The starting design is a 69-residue minibinder with three helices, modelled against a largely helical surface of Immunity protein 30 from Dysgonomonas macrotermitis.

The target sequence, which may be one domain of the protein: MTIEELINEYKQMTYVCSLIDYADMETVEQNNQAVNRMYEIIELIRNRKEKDEILEFSKLLDIEENRTDIWVAVQILEMLEVDNDTEEKALRIIKKDAETSTGMKYWLEDYSRKKDL

The starting design: DPIDELLDKLESLLKEVKTGDKEEVKEKLDKLIKKADKIIKILSTQAPPYRAAYKAIDKLIKQIAEELS

Folding the sequences together gives this model.
């Protein structure tokens, strides 16, 4: 369970999510399992509390394939303590996605409300 | 994306209810509620990205229903 192995598994999970077809229940079940595993990976990273591992994981913000940057941006803001530069990069990614995704717009509003209370 | 399409339709319907035919809006709302129930049942997870969408869907449905009353 090296940080490299966790990162590679996370990227595999975003690929699984990219295959979702709402007419095909098998792909939906695979998506649900992949999302759960992504949150398990984030939880493992959080519990190890290694700053260099968090920084290494945060490099996934640069990977647009399979919407990995968007998944990572959301989950690091929800689950990890990151430096200001990383937080700003994640928010920039989410704000860009929210320009065309109403779902991400509402996520961003909910996140902003919790942060500013 | 089916979730984004649903949210877009609910936002449009909320605008329509303020000036439009309430019977037509009610029929459209009933169809969107059924679609929302199917999507939520299919996605059996409450992961935060889906939770925010479900919360927004519920809020929009309640707002439209309130305008219809």
């Amino acid at each position: 369970m090296t940080i490299e192995e966790l990162i590679n598994e996370y990227k595999q999970m975003t690929y699984v999510c990219s295959l979702i077809d709402y007419a095909d229940m098998e792909t939906v079940e695979q998506n649900n399992q992949a999302v759960n595993r992504m949150y398990e990976i984030i939880e493992l990273i959080r519990n190890r509390k290694e700053k260099d591992e968090i920084l290494e994981f945060s490099k996934l913000l640069d990977i647009e394939e399979n919407r990995t940057d968007i998944w990572v941006a959301v989950q690091i803001l929800e689950m990890l303590e990151v430096d200001n530069d990383t937080e700003e990069k994640a928010l920039r990614i989410i704000k860009k996605d929210a320009e065309t995704s109403t779902g991400m717009k509402y996520w961003l509003e909910d996140y902003s409300r919790k942060k500013d209370l | 994306d089916p979730i984004d399409e649903l949210l877009d339709k609910l936002e449009s319907l909320l605008k329509e209810v303020k000036t439009g035919d309430k019977e037509e809006v009610k029929e459209k709302l009933d169809k969107l509620i059924k679609k929302a129930d199917k999507i939520i049942k299919i996605l059996s997870t409450q992961a935060p990205p889906y939770r925010a969408a479900y919360k927004a869907i519920d809020k929009l449905i309640k707002q439209i229903a309130e305008e219809l009353s």

All structures and binding changes here are computational predictions, unconfirmed by measurement.

On the binder's first helix, D4, L7, D8 and E11 meet the target stretch from S101 to Y106. Binder I42, L43 and S44, where the second helix runs into a loop, sit against target Y22, M25, V28 and N32. The third helix begins near target Y39 and E78, then passes target W107, D110 and Y106. Each variant is made from the best design so far, called the reference, and compared with it.

The E11R variant, set against the reference, is predicted to be a far weaker binder. Binder E11 forms a salt bridge with target K105 and rests on target Y106, to which it also hydrogen-bonds. Arginine would bring a positive charge up to that lysine, a likely source of trouble, but the variant cannot be placed reliably on the target, so its contacts are unknown.

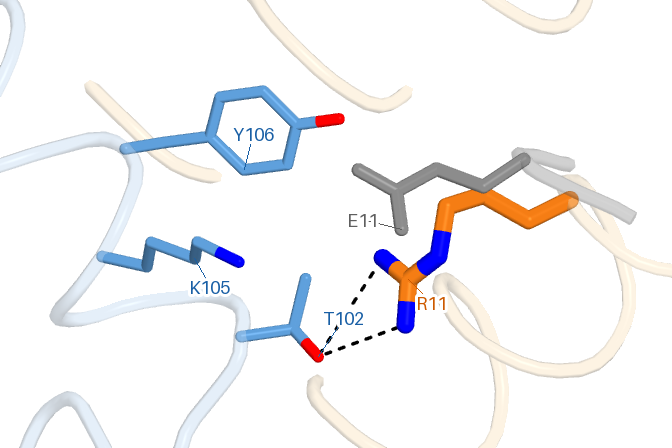
E11R beside target T102, K105 and Y106, with the old side chain in gray, the new one in orange and target residues in blue. Here and below, any dashes link polar atoms that lie close in one sampled model; the discussion ignores those that don't recur across predictions.

If Q46K goes ahead, the reference is expected to be roughly matched as a binder. Neither side chain at this loop position holds on to the target. Elsewhere, the backbone of binder I42 gains a hydrogen bond to target N32, and binder K55 no longer sits near the similarly charged target R113. These shifts bring no clear advantage, and the starting design stays.

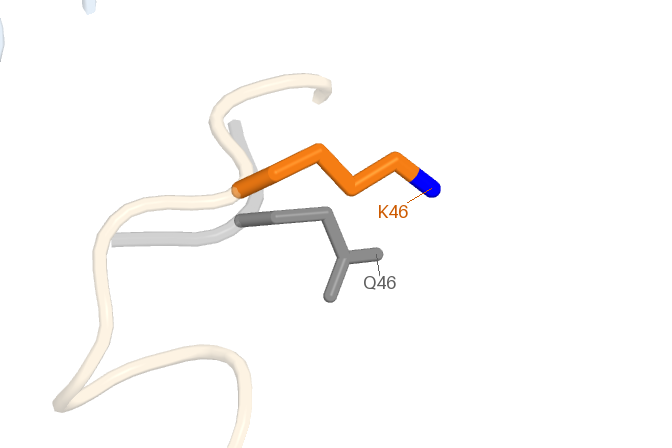
Q46K, with no target residue near enough to draw.

S44N is predicted to be favorable for binding. In the binder's loop, serine hydrogen-bonds to target N32, whereas asparagine only grazes it. Meanwhile, the backbone of binder I42 picks up a hydrogen bond to that same residue, so the benefit may come from how the neighboring chain settles. S44N is carried forward.

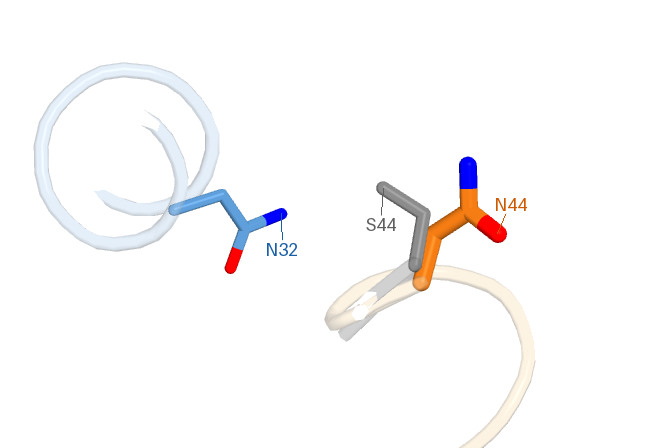
S44N beside target N32.

The I3V variant shows poorer modelled binding. Binder I3, in the first helix, brushes target Y22, and the shorter valine has no lasting contact. Binder N44 gains contacts with target N32 and N36, but binder L43 loses a backbone hydrogen bond to target N32 and binder L60 comes off target Y106. The losses may outweigh the gains, and I3 stays.

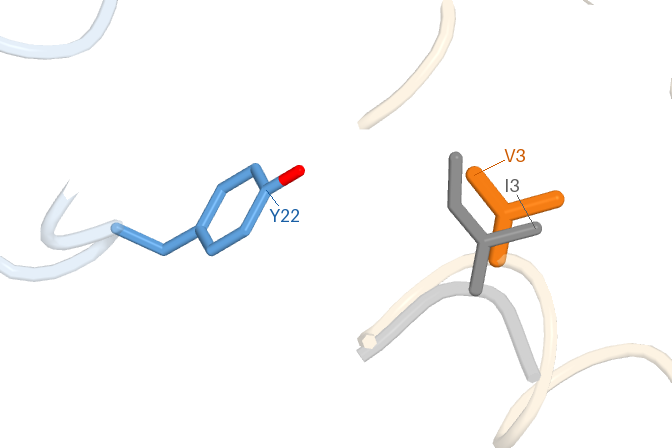
I3V beside target Y22.

The prediction for Q46K, now made alongside N44, is an improvement. Again, neither glutamine nor lysine steadily engages the target, so the contacts do not explain the result. The same mutation can evidently fare differently in a slightly different sequence. The reference now carries S44N and Q46K.

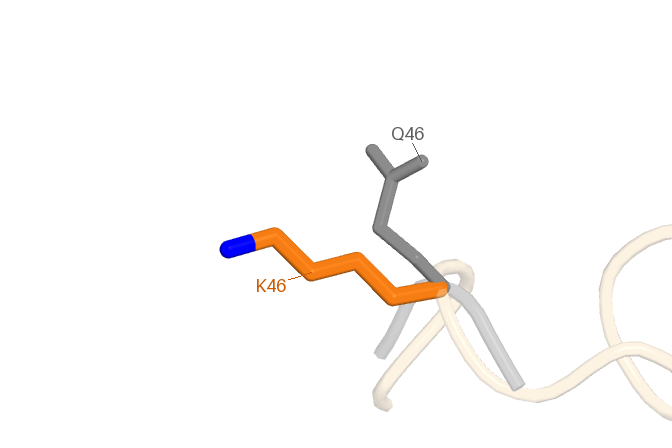
Q46K, with no target residue within drawing range.

Set against this reference, the Y54V variant is computed to be a weaker binder. Position 54, on the binder's third helix, makes no persistent target contact with either residue. Valine is branched close to the backbone and tends to suit helices poorly, so the cost might lie within the binder itself. Tyrosine is kept.

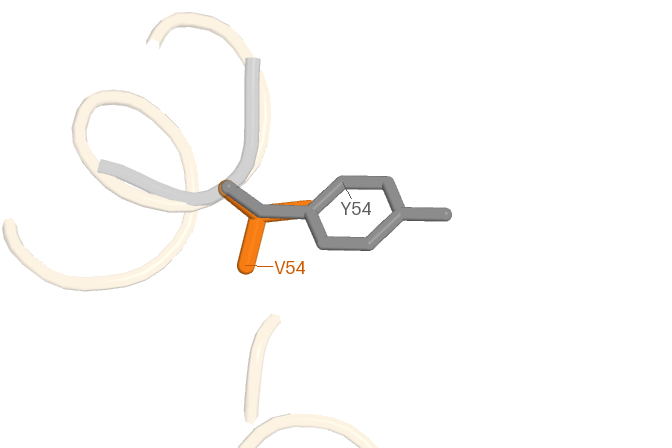
Y54V, with no target residue close enough to show.

If D8N is introduced, the reference is predicted to remain the better binder. Both aspartate and asparagine hydrogen-bond from the first helix to target T102, and the variant even adds packing between binder A47 and target Y39. The lost negative charge may matter, though the contacts alone give no reason for the drop.

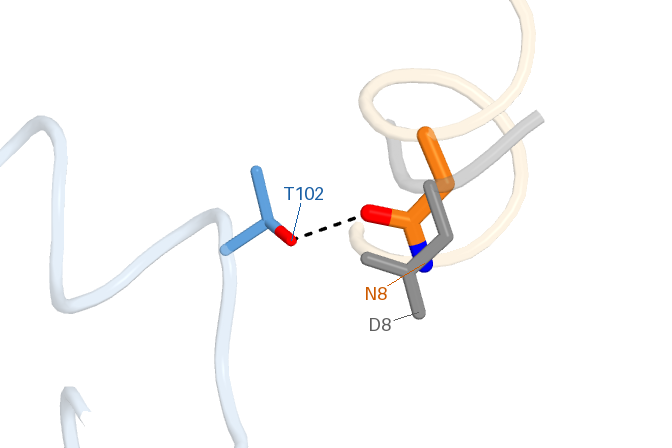
D8N beside target T102.

P48M is computed to be unfavorable for binding. Binder P48 opens the third helix and lies against target Y39 and E78. Methionine still leans on the glutamate but trades packing on the tyrosine for a backbone hydrogen bond. A long, flexible, nonpolar side chain may be a poor match for this partly polar spot, and the mutation is dropped.

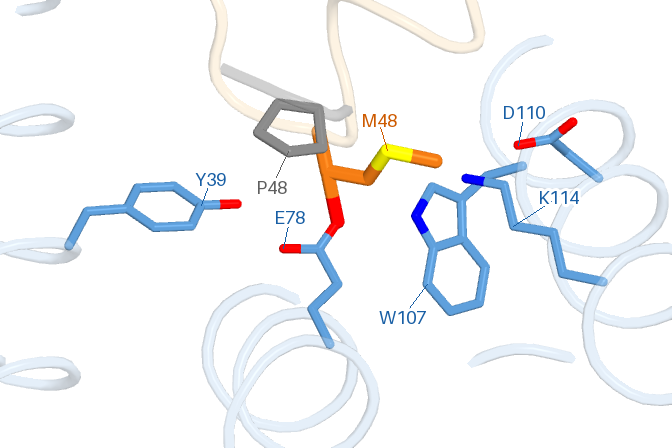
P48M among target Y39, E78, W107, D110 and K114.

The A47S variant shows much poorer predicted binding. Binder A47, in the loop, lightly touches target V35 and Y39, while serine keeps only the touch on the valine. So small a difference does not readily explain so large a loss. Alanine stays.

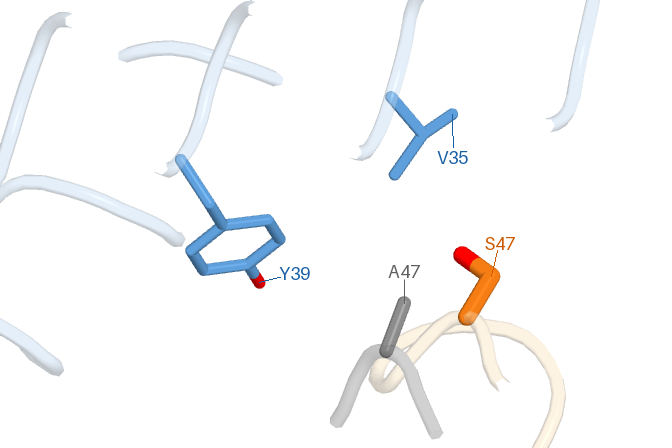
A47S beside target V35 and Y39.

For I42V, the computed result is a large setback. Binder I42 nestles against target M25 and V28 while its backbone hydrogen-bonds to target N32. Valine sits against target Y22 and V28 instead, without that bond. Removing a single carbon appears to reseat the end of the second helix, and the reference keeps isoleucine.

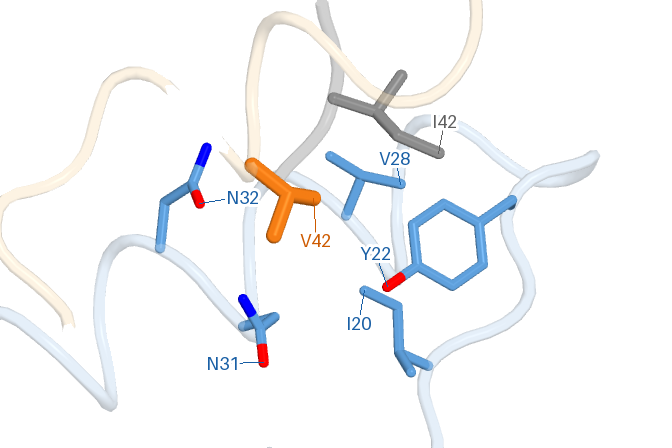
I42V, with the old binder laid onto the new pose, near target I20, Y22, V28, N31 and N32.

Compared with the reference, the L43A variant is expected to be a far weaker binder. Binder L43 reaches from the loop to target Y22, which alanine fails to do. Binder T45 moves against target N32, while the backbone of binder I42 loses its hydrogen bond there. The leucine, which is retained, probably both covers the aromatic ring and helps position the loop.

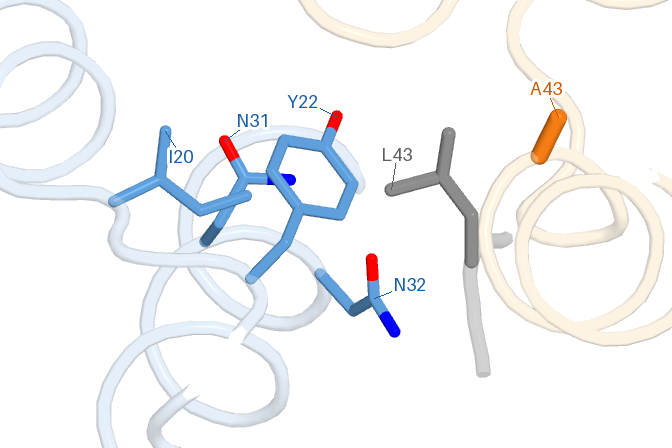
L43A near target I20, Y22, N31 and N32.

If A52G goes ahead, the reference is predicted to stay the better binder by a wide margin. The methyl group of binder A52 rests on target W107, whereas glycine only skims target G103 and W107. Packing also disappears between binder L7 and target Y106 and between binder P48 and target E78, and binder K55 approaches the positive target K114. Glycine may both remove a snug contact and loosen the third helix.

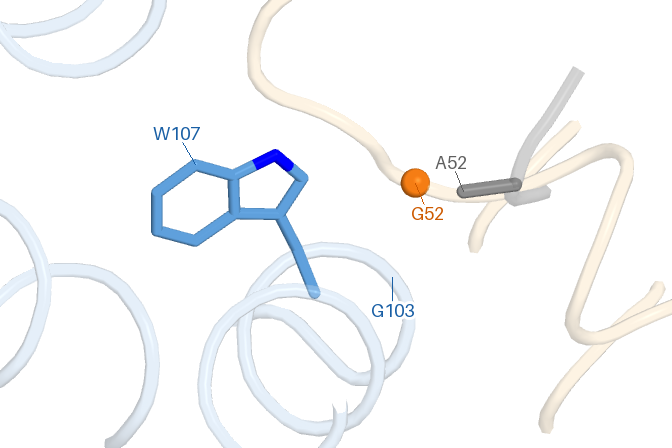
A52G beside target G103 and W107.

Together, L6V, P48S and P49M are predicted to be favorable for binding. Binder position 6 has no steady hold on the target before or after. At the start of the third helix, S48 replaces proline's packing with hydrogen bonds to target E78 and W107, plus a backbone hydrogen bond to target Y39. Next door, where binder P49 made only glancing contacts, methionine settles against target W71, V74 and M104.

The binder's loop engages further too: N44 hydrogen-bonds to the backbone of target N32 and meets target V35, and K46 lies on target Y39. A small polar residue beside a longer hydrophobic one plausibly suits this mixed surface, but the mutations arrived together, so none can take the credit alone. All three join the reference.

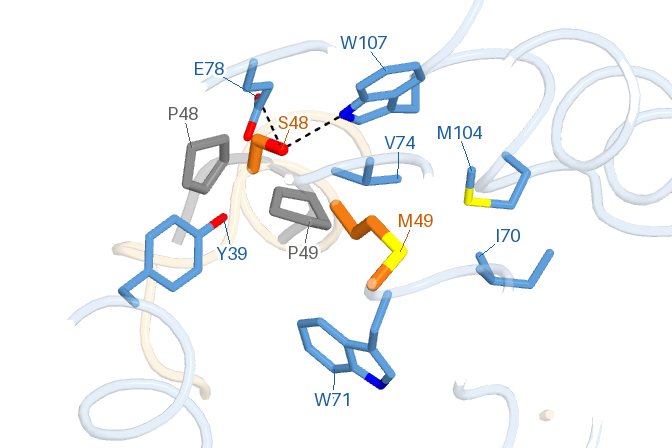
P48S and P49M among target Y39, I70, W71, V74, E78, M104 and W107.

The K38R variant shows essentially unchanged computed binding. This swap on the second helix preserves the positive charge, and neither side chain keeps contact with the target, which fits the flat result. Lysine remains.

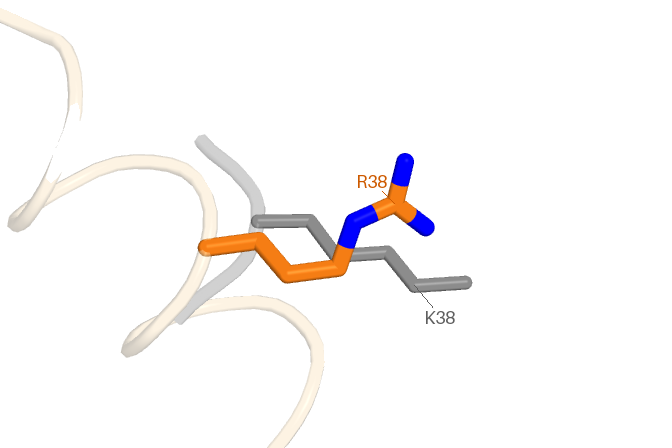
K38R, with no target residue near enough to appear.

The prediction for A56K is a major setback. Alanine and lysine both lie against target Y106 from the third helix, but with lysine, binder L60 loses its contact with that ring and binder N44 leaves target V35. The long, charged side chain may crowd a place where the helix needs to sit close. Alanine is retained.

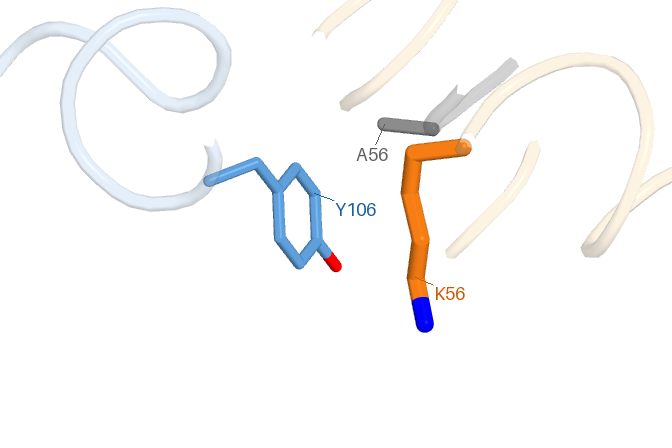
A56K beside target Y106.

The variant combining P2A, A56K and Q63E, set against the reference, is modelled as a far weaker binder. Binder position 2 still rests on target Y22, position 63 still lacks a stable target contact, and position 56 still meets target Y106. Binder L60 and N44 lose the same contacts as with A56K alone. The lysine is therefore the likely cause, with no rescue from its companions, and none of these mutations is kept.

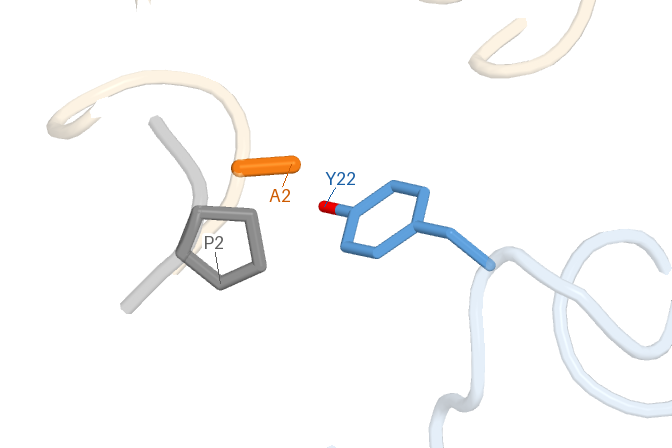
P2A beside target Y22.

If M49E is made, the reference is expected to remain the better binder. Glutamate keeps methionine's contacts with target W71 and V74 but not with target M104. Packing is also lost between binder I39 and target Y22, binder N44 and target V35, and binder Y50 and target W71. A charged group gives up favorable interactions with water when it enters a hydrophobic patch, which probably contributes here.

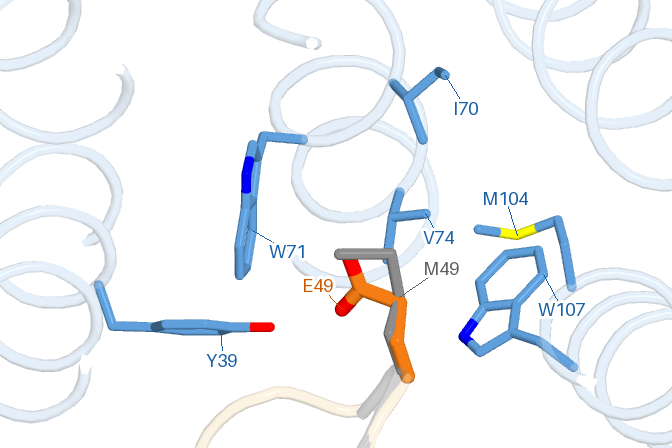
M49E among target Y39, I70, W71, V74, M104 and W107.

A47S, made in the reference that now carries S48 and M49, is predicted to be about neutral for binding. Alanine and serine both rest against target W71. That preserved contact may be why a mutation that was so costly earlier is tolerated in these surroundings. With no clear gain, it is not adopted.

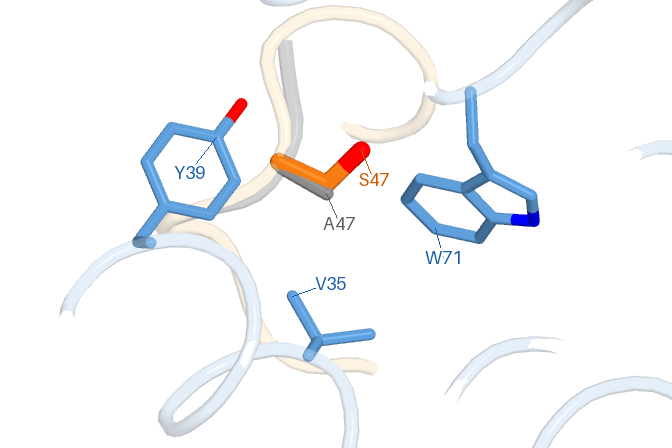
A47S beside target V35, Y39 and W71.

The best design overall carries L6V, S44N, Q46K, P48S and P49M. It is predicted to bind far better than the starting design, and its interface is modelled with confidence.

Its sequence: DPIDEVLDKLESLLKEVKTGDKEEVKEKLDKLIKKADKIIKILNTKASMYRAAYKAIDKLIKQIAEELS

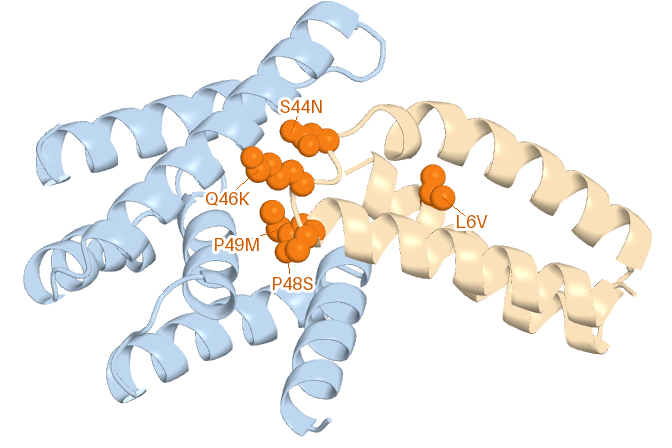
The whole final complex, with the target in pale blue, the binder in pale orange and side chains that differ from the start as orange spheres.

Against this target, the predictions favor hydrophobic side chains of closely matched size. Binder I42 covers target M25 and V28, and binder L43 covers target Y22; shortening either is costly. Along the third helix, alanine is preferred to glycine at binder position 52, over target W107, and to lysine at binder position 56, over target Y106.

At the start of that helix, they favor a pairing tested only as part of a combined change: binder S48 hydrogen-bonding to target E78 and W107, and binder M49 lying against target W71, V74 and M104. In the loop, binder N44 ends up hydrogen-bonded to target N32 and N36, and binder K46 helps once that asparagine is present. On the first helix, acidic residues are preferred, with binder D8 at target T102 and binder E11 at target K105 and Y106.

The predictions argue against a positive charge facing target K105, a negative charge in the patch around target W71, methionine at binder position 48 beside P49, and valine at binder positions 3 or 54. They also suggest judging binder loop positions 46 and 47 afresh whenever their neighbors change.